Student: The target is a response regulator from Poseidonibacter lekithochrous.

Target sequence: MRIMIVDDSKVARLGVKKSLPANMIEINDIEFASNGQEAVDKYKNNKFDLIFMDLTMPIKNGYEATKEISSHDKDSYIIVITADIQNKGLSLARENGARDVIKKPIDPSKLNHVLVDFFKNREKQNG

Starting minibinder: SAQAFRFQQALALIHELIDRSKEDPSLFPKARRALADLRAAMARSGIRSPGMTQTLGELEAMHRRVVAEWRRRNQ

Co-folded model of the target and the binder:
Amino acid sequence: MRIMIVDDSKVARLGVKKSLPANMIEINDIEFASNGQEAVDKYKNNKFDLIFMDLTMPIKNGYEATKEISSHDKDSYIIVITADIQNKGLSLARENGARDVIKKPIDPSKLNHVLVDFFKNREKQNG
Amino acid sequence: SAQAFRFQQALALIHELIDRSKEDPSLFPKARRALADLRAAMARSGIRSPGMTQTLGELEAMHRRVVAEWRRRNQ
């Protein structure tokens, strides 16, 4: 599978990667994007199976990128990971097509629940 | 590959099962069996994945800690 991690901070991108189970890091192709526009461009060039999207980024923020990718591809699978989890931000992310939202710092049980849901969704789509 | 996908999914499902067993000790035998079955299936597959082996080992350790913690609370 192809996984994209989108955050303007290199430390944050590596932190999300390191929060993934070791098997997922080893087996899957993980790519980075440093802003929402780069994420959109990469997705349109060659789609990804799973996206971790931060919301606060320069050039194009994560709300805008989520909306654009989900509008482009209804089968896109975007998980928002953010420090900002106010009710308005959560609602807007979901309205823009996010499948779920994870608050920073990443709770391993919450991340695993998100991954279980992702695998169930992918199984229904026959791989 | 399709088998690598199934193993990744199985690892995530077992993690969820262990998490649930924290609140429901009746799931301890099911978690133990699922871990043993996955280890055997991985061994039979011939797939050599240090990452899968590491994750499985971490889940086995997690299960042991959850059981031990329950035993201490129910002394």

Every outcome and structure here comes from computational prediction, and none is confirmed by experiment.

How does L11K+E16Q fare, in the binder's first helix?

Tutor: It scores far below the starting design, which remains the baseline. L11 packs against the target's N23, and E16 against its V116, but the candidate has no reliable pose to compare. Putting a charged lysine where leucine packs may be costly, though the two replacements cannot be separated.

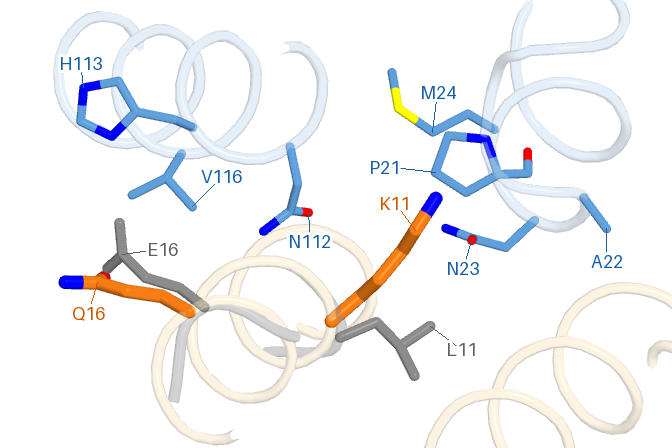
L11K and E16Q near target N23 and V116, overlaid on the earlier pose, with old side chains gray, new ones orange and target residues blue. Each close-up shows one of several predicted models, with close polar atoms joined by dashes; the text follows the consensus of the predictions, so the two can differ.

Student: What about A4I+K30R?

Tutor: This scores above the baseline and takes its place. A4, early in the first helix, has no lasting contact, whereas the longer isoleucine reaches the target's I27. Position 30, in the second helix, stays off the interface with either residue. The new hydrophobic contact is the likelier explanation, although it is not tested alone.

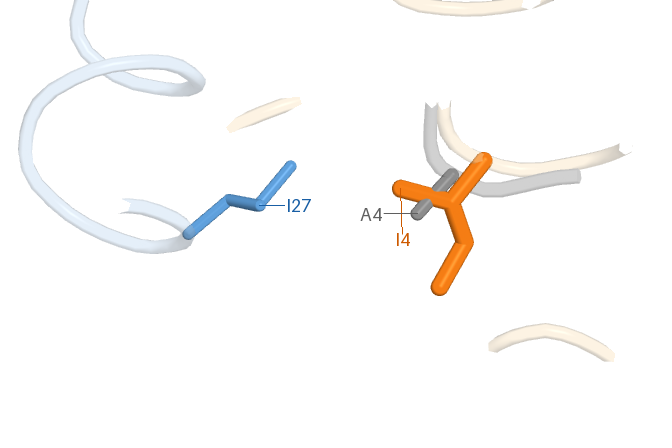
A4I beside target I27.

Student: And Q9L+S49H+T55R?

Tutor: That candidate scores far below the baseline. It also docks differently. In the first helix, L9 keeps contact with the target's F119 and reaches N112 and L115, but loses glutamine's hydrogen bond to E123. The loop's S49H gives up a hydrogen bond to target E26. In the third helix, T55R trades hydrogen bonds to target A22 and N23 for a salt bridge with E123, which apparently cannot compensate.

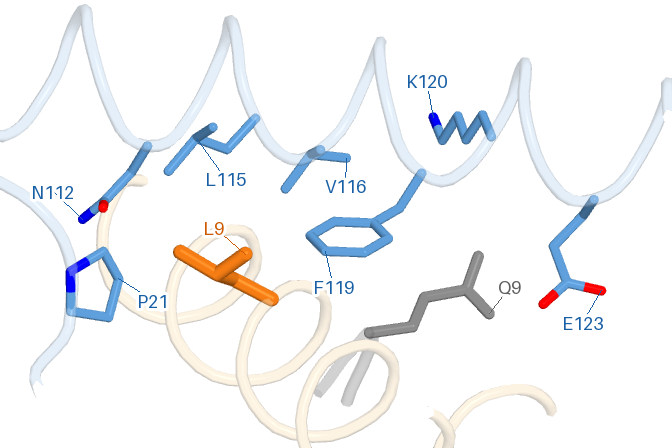
Q9L among target N112, L115, F119 and E123.

Student: What happens with F5W+L11A+A12S, all in the first helix?

Tutor: It falls far below the baseline, with no dependable pose. F5 lies against the target's F119, R122 and E123, L11 against N23, and A12 against F119 while its backbone bonds to N112. Tryptophan adds bulk, alanine shortens the reach, and serine puts a hydroxyl by an aromatic ring. Any of these could disturb the fit.

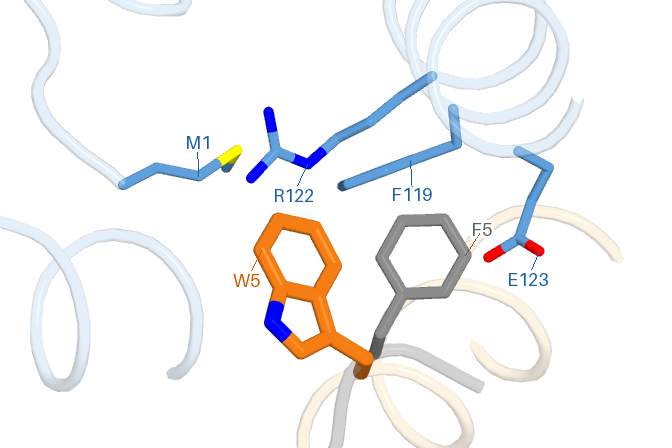
F5W near target F119, R122 and E123.

Student: How about P50N+M52N, at the start of the third helix?

Tutor: The pair scores far below the baseline, and its placement is uncertain. P50 only grazes the target's E26, while M52 packs against N23 and I27. Asparagine is a short, polar substitute for methionine beside an isoleucine. Losing proline's rigidity may also unsettle the helix start.

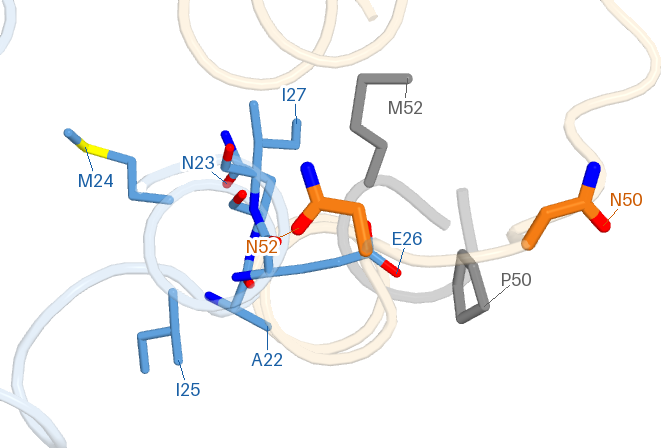
P50N and M52N near target N23, E26 and I27, overlaid on the earlier pose.

Student: What does L13A+P50N+Q54E do?

Tutor: It lands far below the baseline, without a trustworthy pose. L13A shortens a first-helix side chain resting on the target's V116, and Q54E puts a charge where the third helix meets A22. P50N is shared with the previous candidate, which makes it a suspect without proving it responsible.

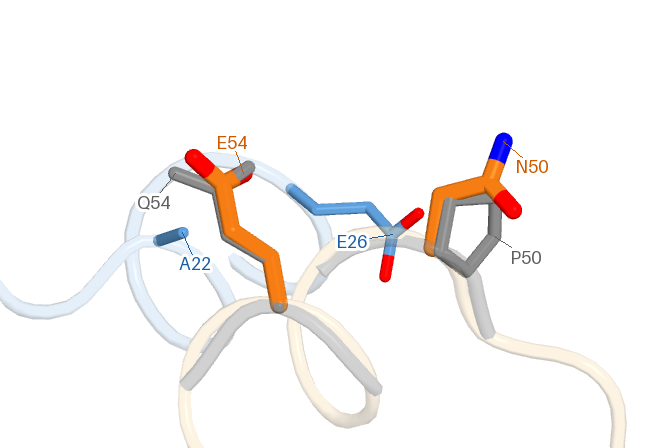
P50N and Q54E near target E26 and A22, overlaid on the earlier pose.

Student: And D19K+G51D+Q54L?

Tutor: This scores far below the baseline, and no clear docking emerges. D19, in the first helix, hydrogen-bonds to the target's S109, and lysine reverses its charge. G51, in the third, bonds through its backbone to target N23 and E26, so aspartate could crowd that approach and repel E26. Q54L also removes an amide beside target A22.

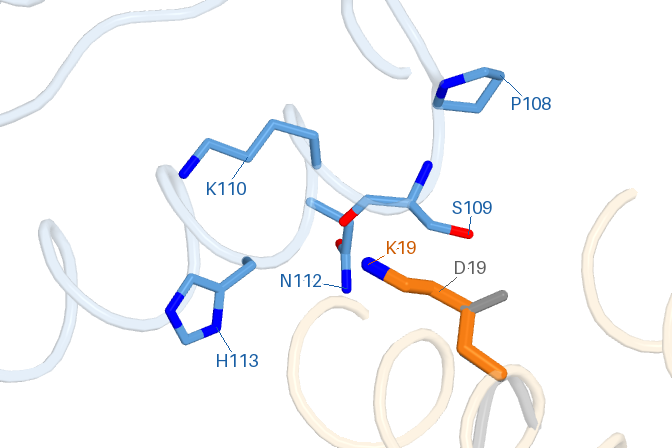
D19K near target S109, overlaid on the earlier pose.

Student: What of G51K+M52E+T55L, all in the third helix?

Tutor: The result is far below the baseline, with the pose unresolved. G51K adds bulk where the backbones meet, M52E brings a charge toward the target's I27, and T55L removes the hydroxyl that bonds around its N23. Both replacements of G51 accompany large drops, so crowding is plausible, but neither occurs alone.

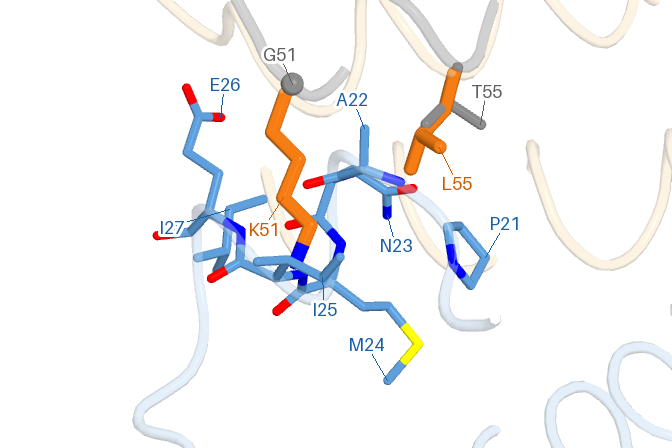
G51K and T55L near target A22, N23 and E26, overlaid on the earlier pose.

Student: How does Q8M+M52L compare?

Tutor: It scores level with the baseline, so it is not carried forward. In the first helix, M8 packs against the target's I27 and F119 as glutamine does. L52 likewise keeps methionine's contacts with N23 and I27. Both sites seem to accept a nonpolar side chain of similar size.

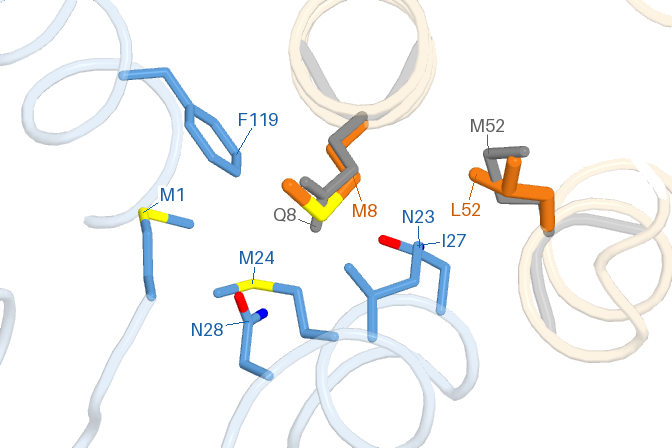
Q8M and M52L near target N23, I27 and F119.

Student: What about Q9L+L13E+M52L?

Tutor: This combination scores above the baseline and replaces it. L9 stays on the target's F119 without the hydrogen bond to E123, E13 only brushes V116 and K120, and L52 retains N23 and I27. The binder's Q8 gains a hydrogen bond to target N23, while L11 loses contact with it. Leucine may suit the F119 ring, and glutamate the positive K120, but neither is isolated. Q9L is evidently acceptable here, so its earlier partners, S49H and T55R, look more suspect.

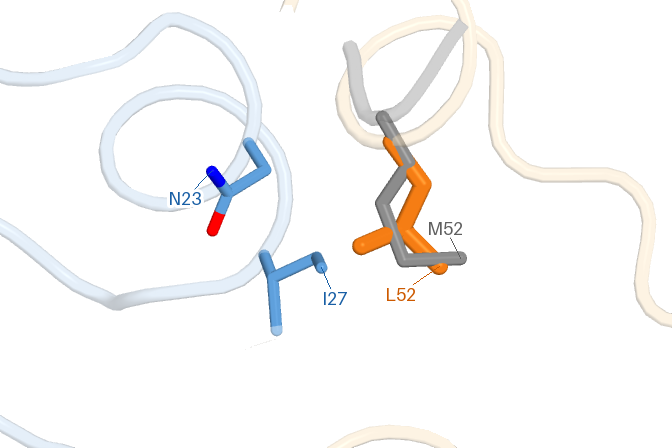
M52L beside target N23 and I27.

Student: And F5L+M42L+G57S?

Tutor: It comes in above the baseline and becomes the new one. L5 keeps phenylalanine's contacts with the target's F119, R122 and E123. The binder's L9 now also reaches V116 and K120, and A12 reaches V116, though Q8 leaves I27. A smaller residue at 5 may let the first helix settle closer. Positions 42 and 57, in the second and third helices, make no lasting target contact but could contribute through the fold.

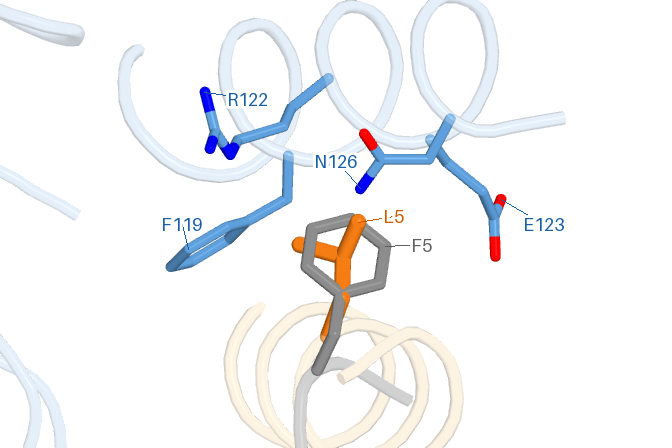
F5L against target F119, R122 and E123.

Student: What happens with E16L+D19E?

Tutor: The candidate scores far below the baseline. E16 by now hydrogen-bonds to the target's H113, whereas leucine can only pack against S109, N112 and H113. The longer E19 loses aspartate's bond to S109. The binder also loses A12's contacts with target N112 and V116, and G51's backbone bond to N23. Extra packing seems a poor substitute for well-placed polar groups here.

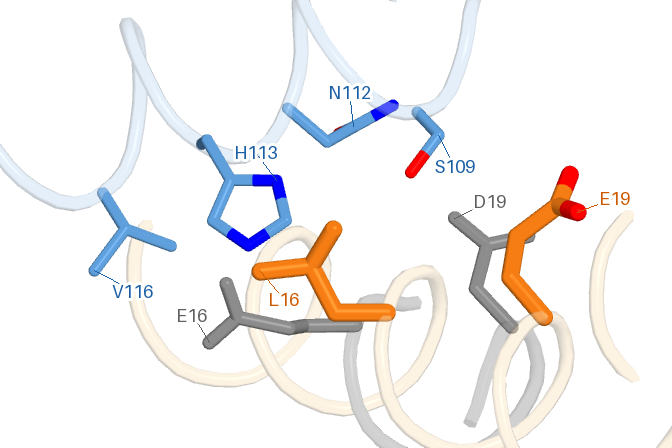
E16L and D19E near target S109, N112 and H113.

Student: How about A12F+D19Y?

Tutor: That sits far below the baseline, with no convincing pose. A12 nestles against the target's V116 and F119, with its backbone bonded to N112, so there is probably little room for a ring. D19Y also puts a bulky aromatic in place of the short carboxylate that bonds to target S109.

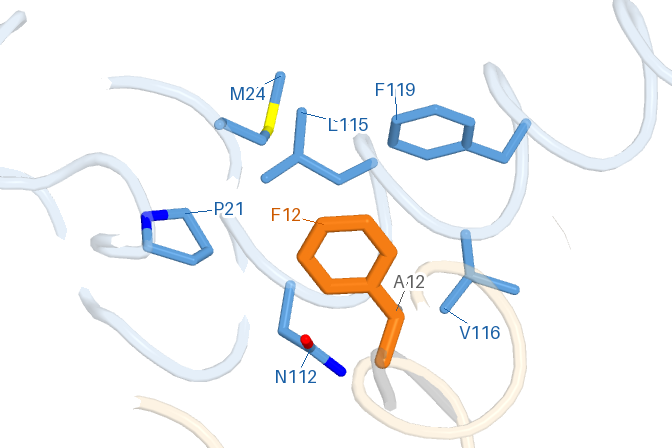
A12F among target N112, V116 and F119.

Student: And L5V+E16Y+L52A?

Tutor: It scores far below the baseline, and its docking is unsettled. Valine shortens the reach toward the target's F119, R122 and E123, and alanine does the same toward N23 and I27. Tyrosine removes the carboxylate that bonds to target H113. With separate patches altered together, no single cause stands out.

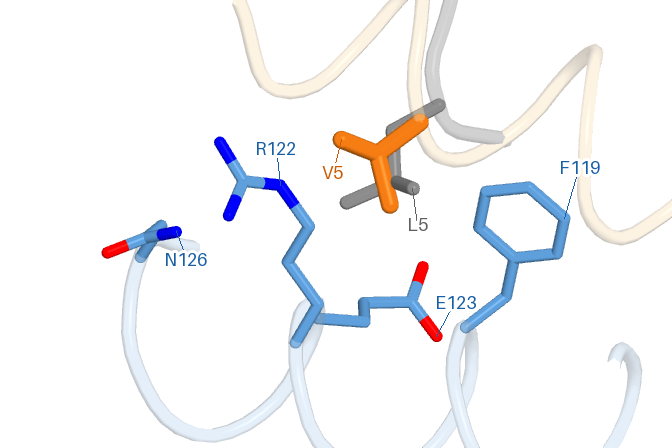
L5V near target F119, R122 and E123.

Student: What does L17A+A36R do?

Tutor: It scores about even with the baseline, which stays. These positions, in the first and second helices, have no lasting target contact before or after, which may explain why such different side chains matter so little.

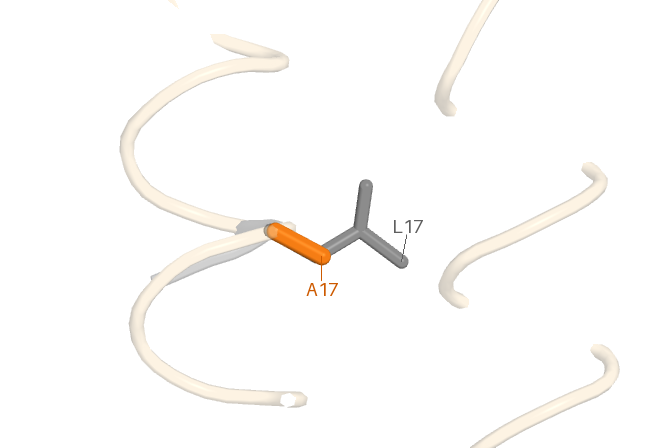
L17A, with no target residue close enough to show.

Student: What about L5Y+E13Q+D19E?

Tutor: This falls far below the baseline. Y5 keeps the target's R122 but loses F119 and E123, and Q13 only skims V116 and K120, where E13 packs on V116. E19 retains the bond to target S109, and the binder's R6 gains a salt bridge with E123. The lost packing may outweigh that gain.

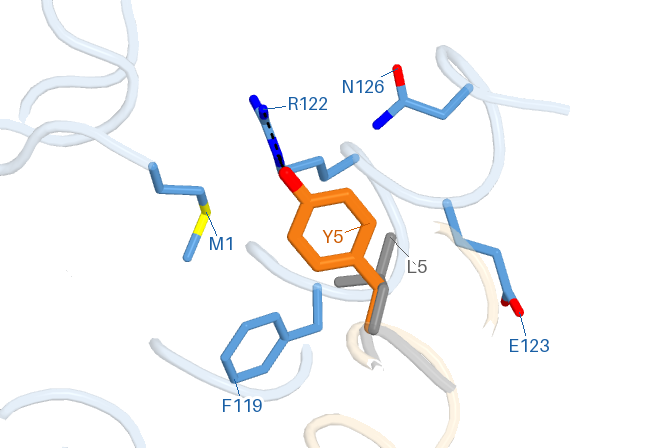
L5Y near target F119, R122 and E123.

Student: And E13Q+D19Y+T55V?

Tutor: It scores far below the baseline. Q13 again makes only glancing contact, and Y19 packs against the target's S109 without a hydrogen bond. V55 is threonine's size but has no hydroxyl, so it rests on target P21, A22 and N23 without bonding. The binder's Q8 and G51 also lose their bonds to N23, while E16 gains packing on V116. Losing this polar network plausibly accounts for much of the drop.

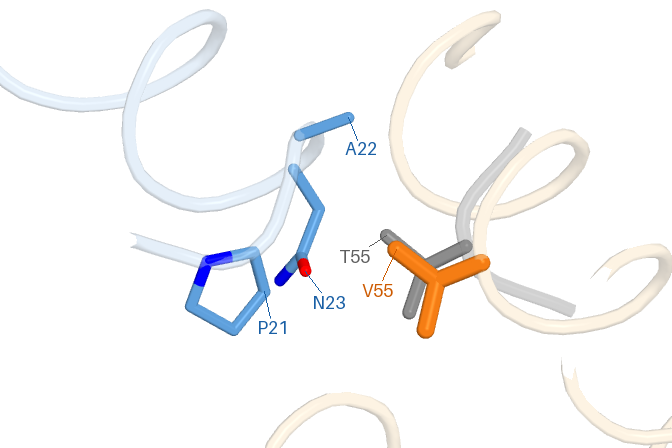
T55V beside target P21, A22 and N23.

Student: How does Q3E+A61E+R65E fare?

Tutor: It scores on a par with the baseline and is not kept. Position 3, in the first helix, and positions 61 and 65, in the third, remain off the interface. Added negative charge there appears to make little difference.

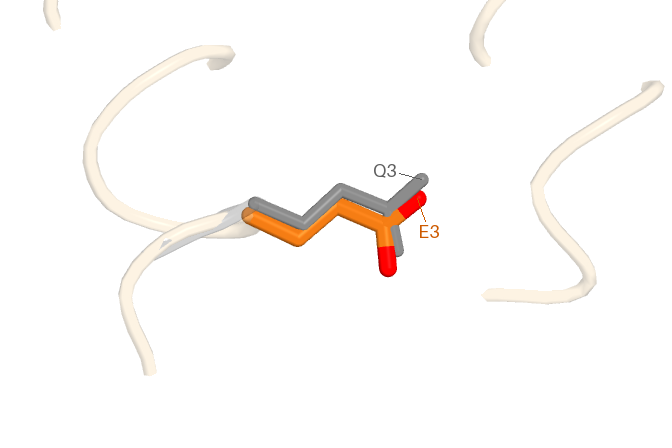
Q3E, with no target residue close enough to show.

Student: What about L5Y+H15F?

Tutor: The pair scores below the baseline. This time Y5 keeps the target's F119, R122 and E123 and adds hydrogen bonds to the backbone of F119 and E123. In the same helix, F15 packs against target P108, S109 and N112 but loses histidine's bond to N112. The binder's A12 leaves V116 and F119, so the larger rings may hold the helix away.

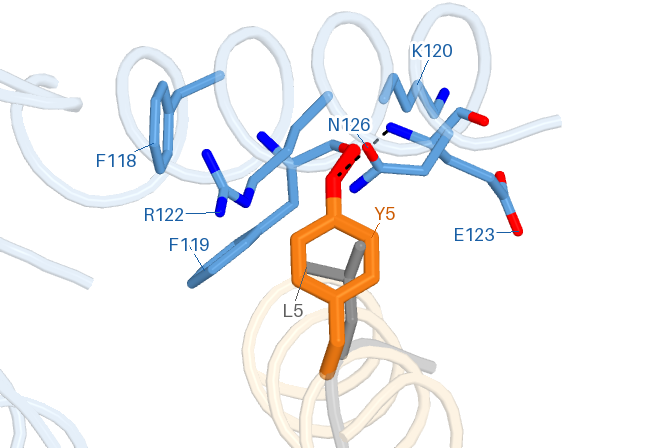
L5Y beside target F119, R122 and E123.

Student: Which design is best overall?

Tutor: The one carrying A4I+F5L+Q9L+L13E+K30R+M42L+M52L+G57S. It scores far above the start, with a confidently predicted interface.

Final sequence: SAQILRFQLALAEIHELIDRSKEDPSLFPRARRALADLRAALARSGIRSPGLTQTLSELEAMHRRVVAEWRRRNQ

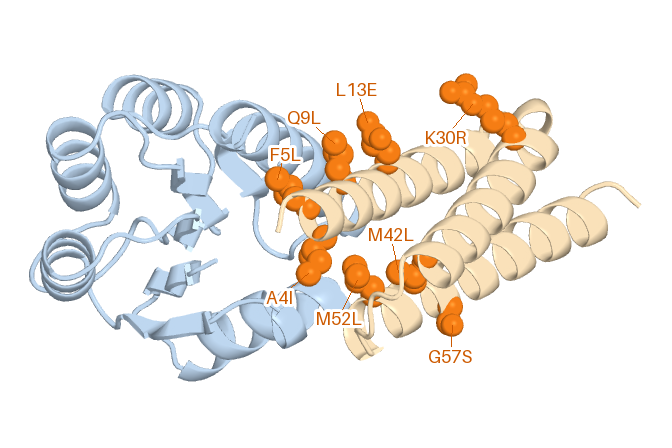
The final complex, with the target pale blue, the binder pale orange and side chains that differ from the start as orange spheres.

Student: So what does this target want from a binder?

Tutor: The predictions favor compact hydrophobic packing from the first helix: isoleucine at 4 against the target's I27, leucines at 5 and 9 around its F119, and a small alanine at 12 against V116 and F119. Further along, they favor polar side chains, with H15, E16 and D19 bonding to target N112, H113 and S109. Position 13 is less settled, with glutamate in the best design.

Around the target's N23 and E26, they favor S49 and T55 for their hydroxyls, G51 for a close backbone approach, and leucine or methionine at 52 reaching I27. Q8 adds a bond to N23, and Q54 rests on A22.

They disfavor candidates with bulk at 12 or 51, tryptophan or tyrosine at 5, short or polar residues at 52, or replacements of the hydrogen-bonding side chains at 15, 16, 19 and 55. Because every candidate combines replacements, these preferences remain inferences.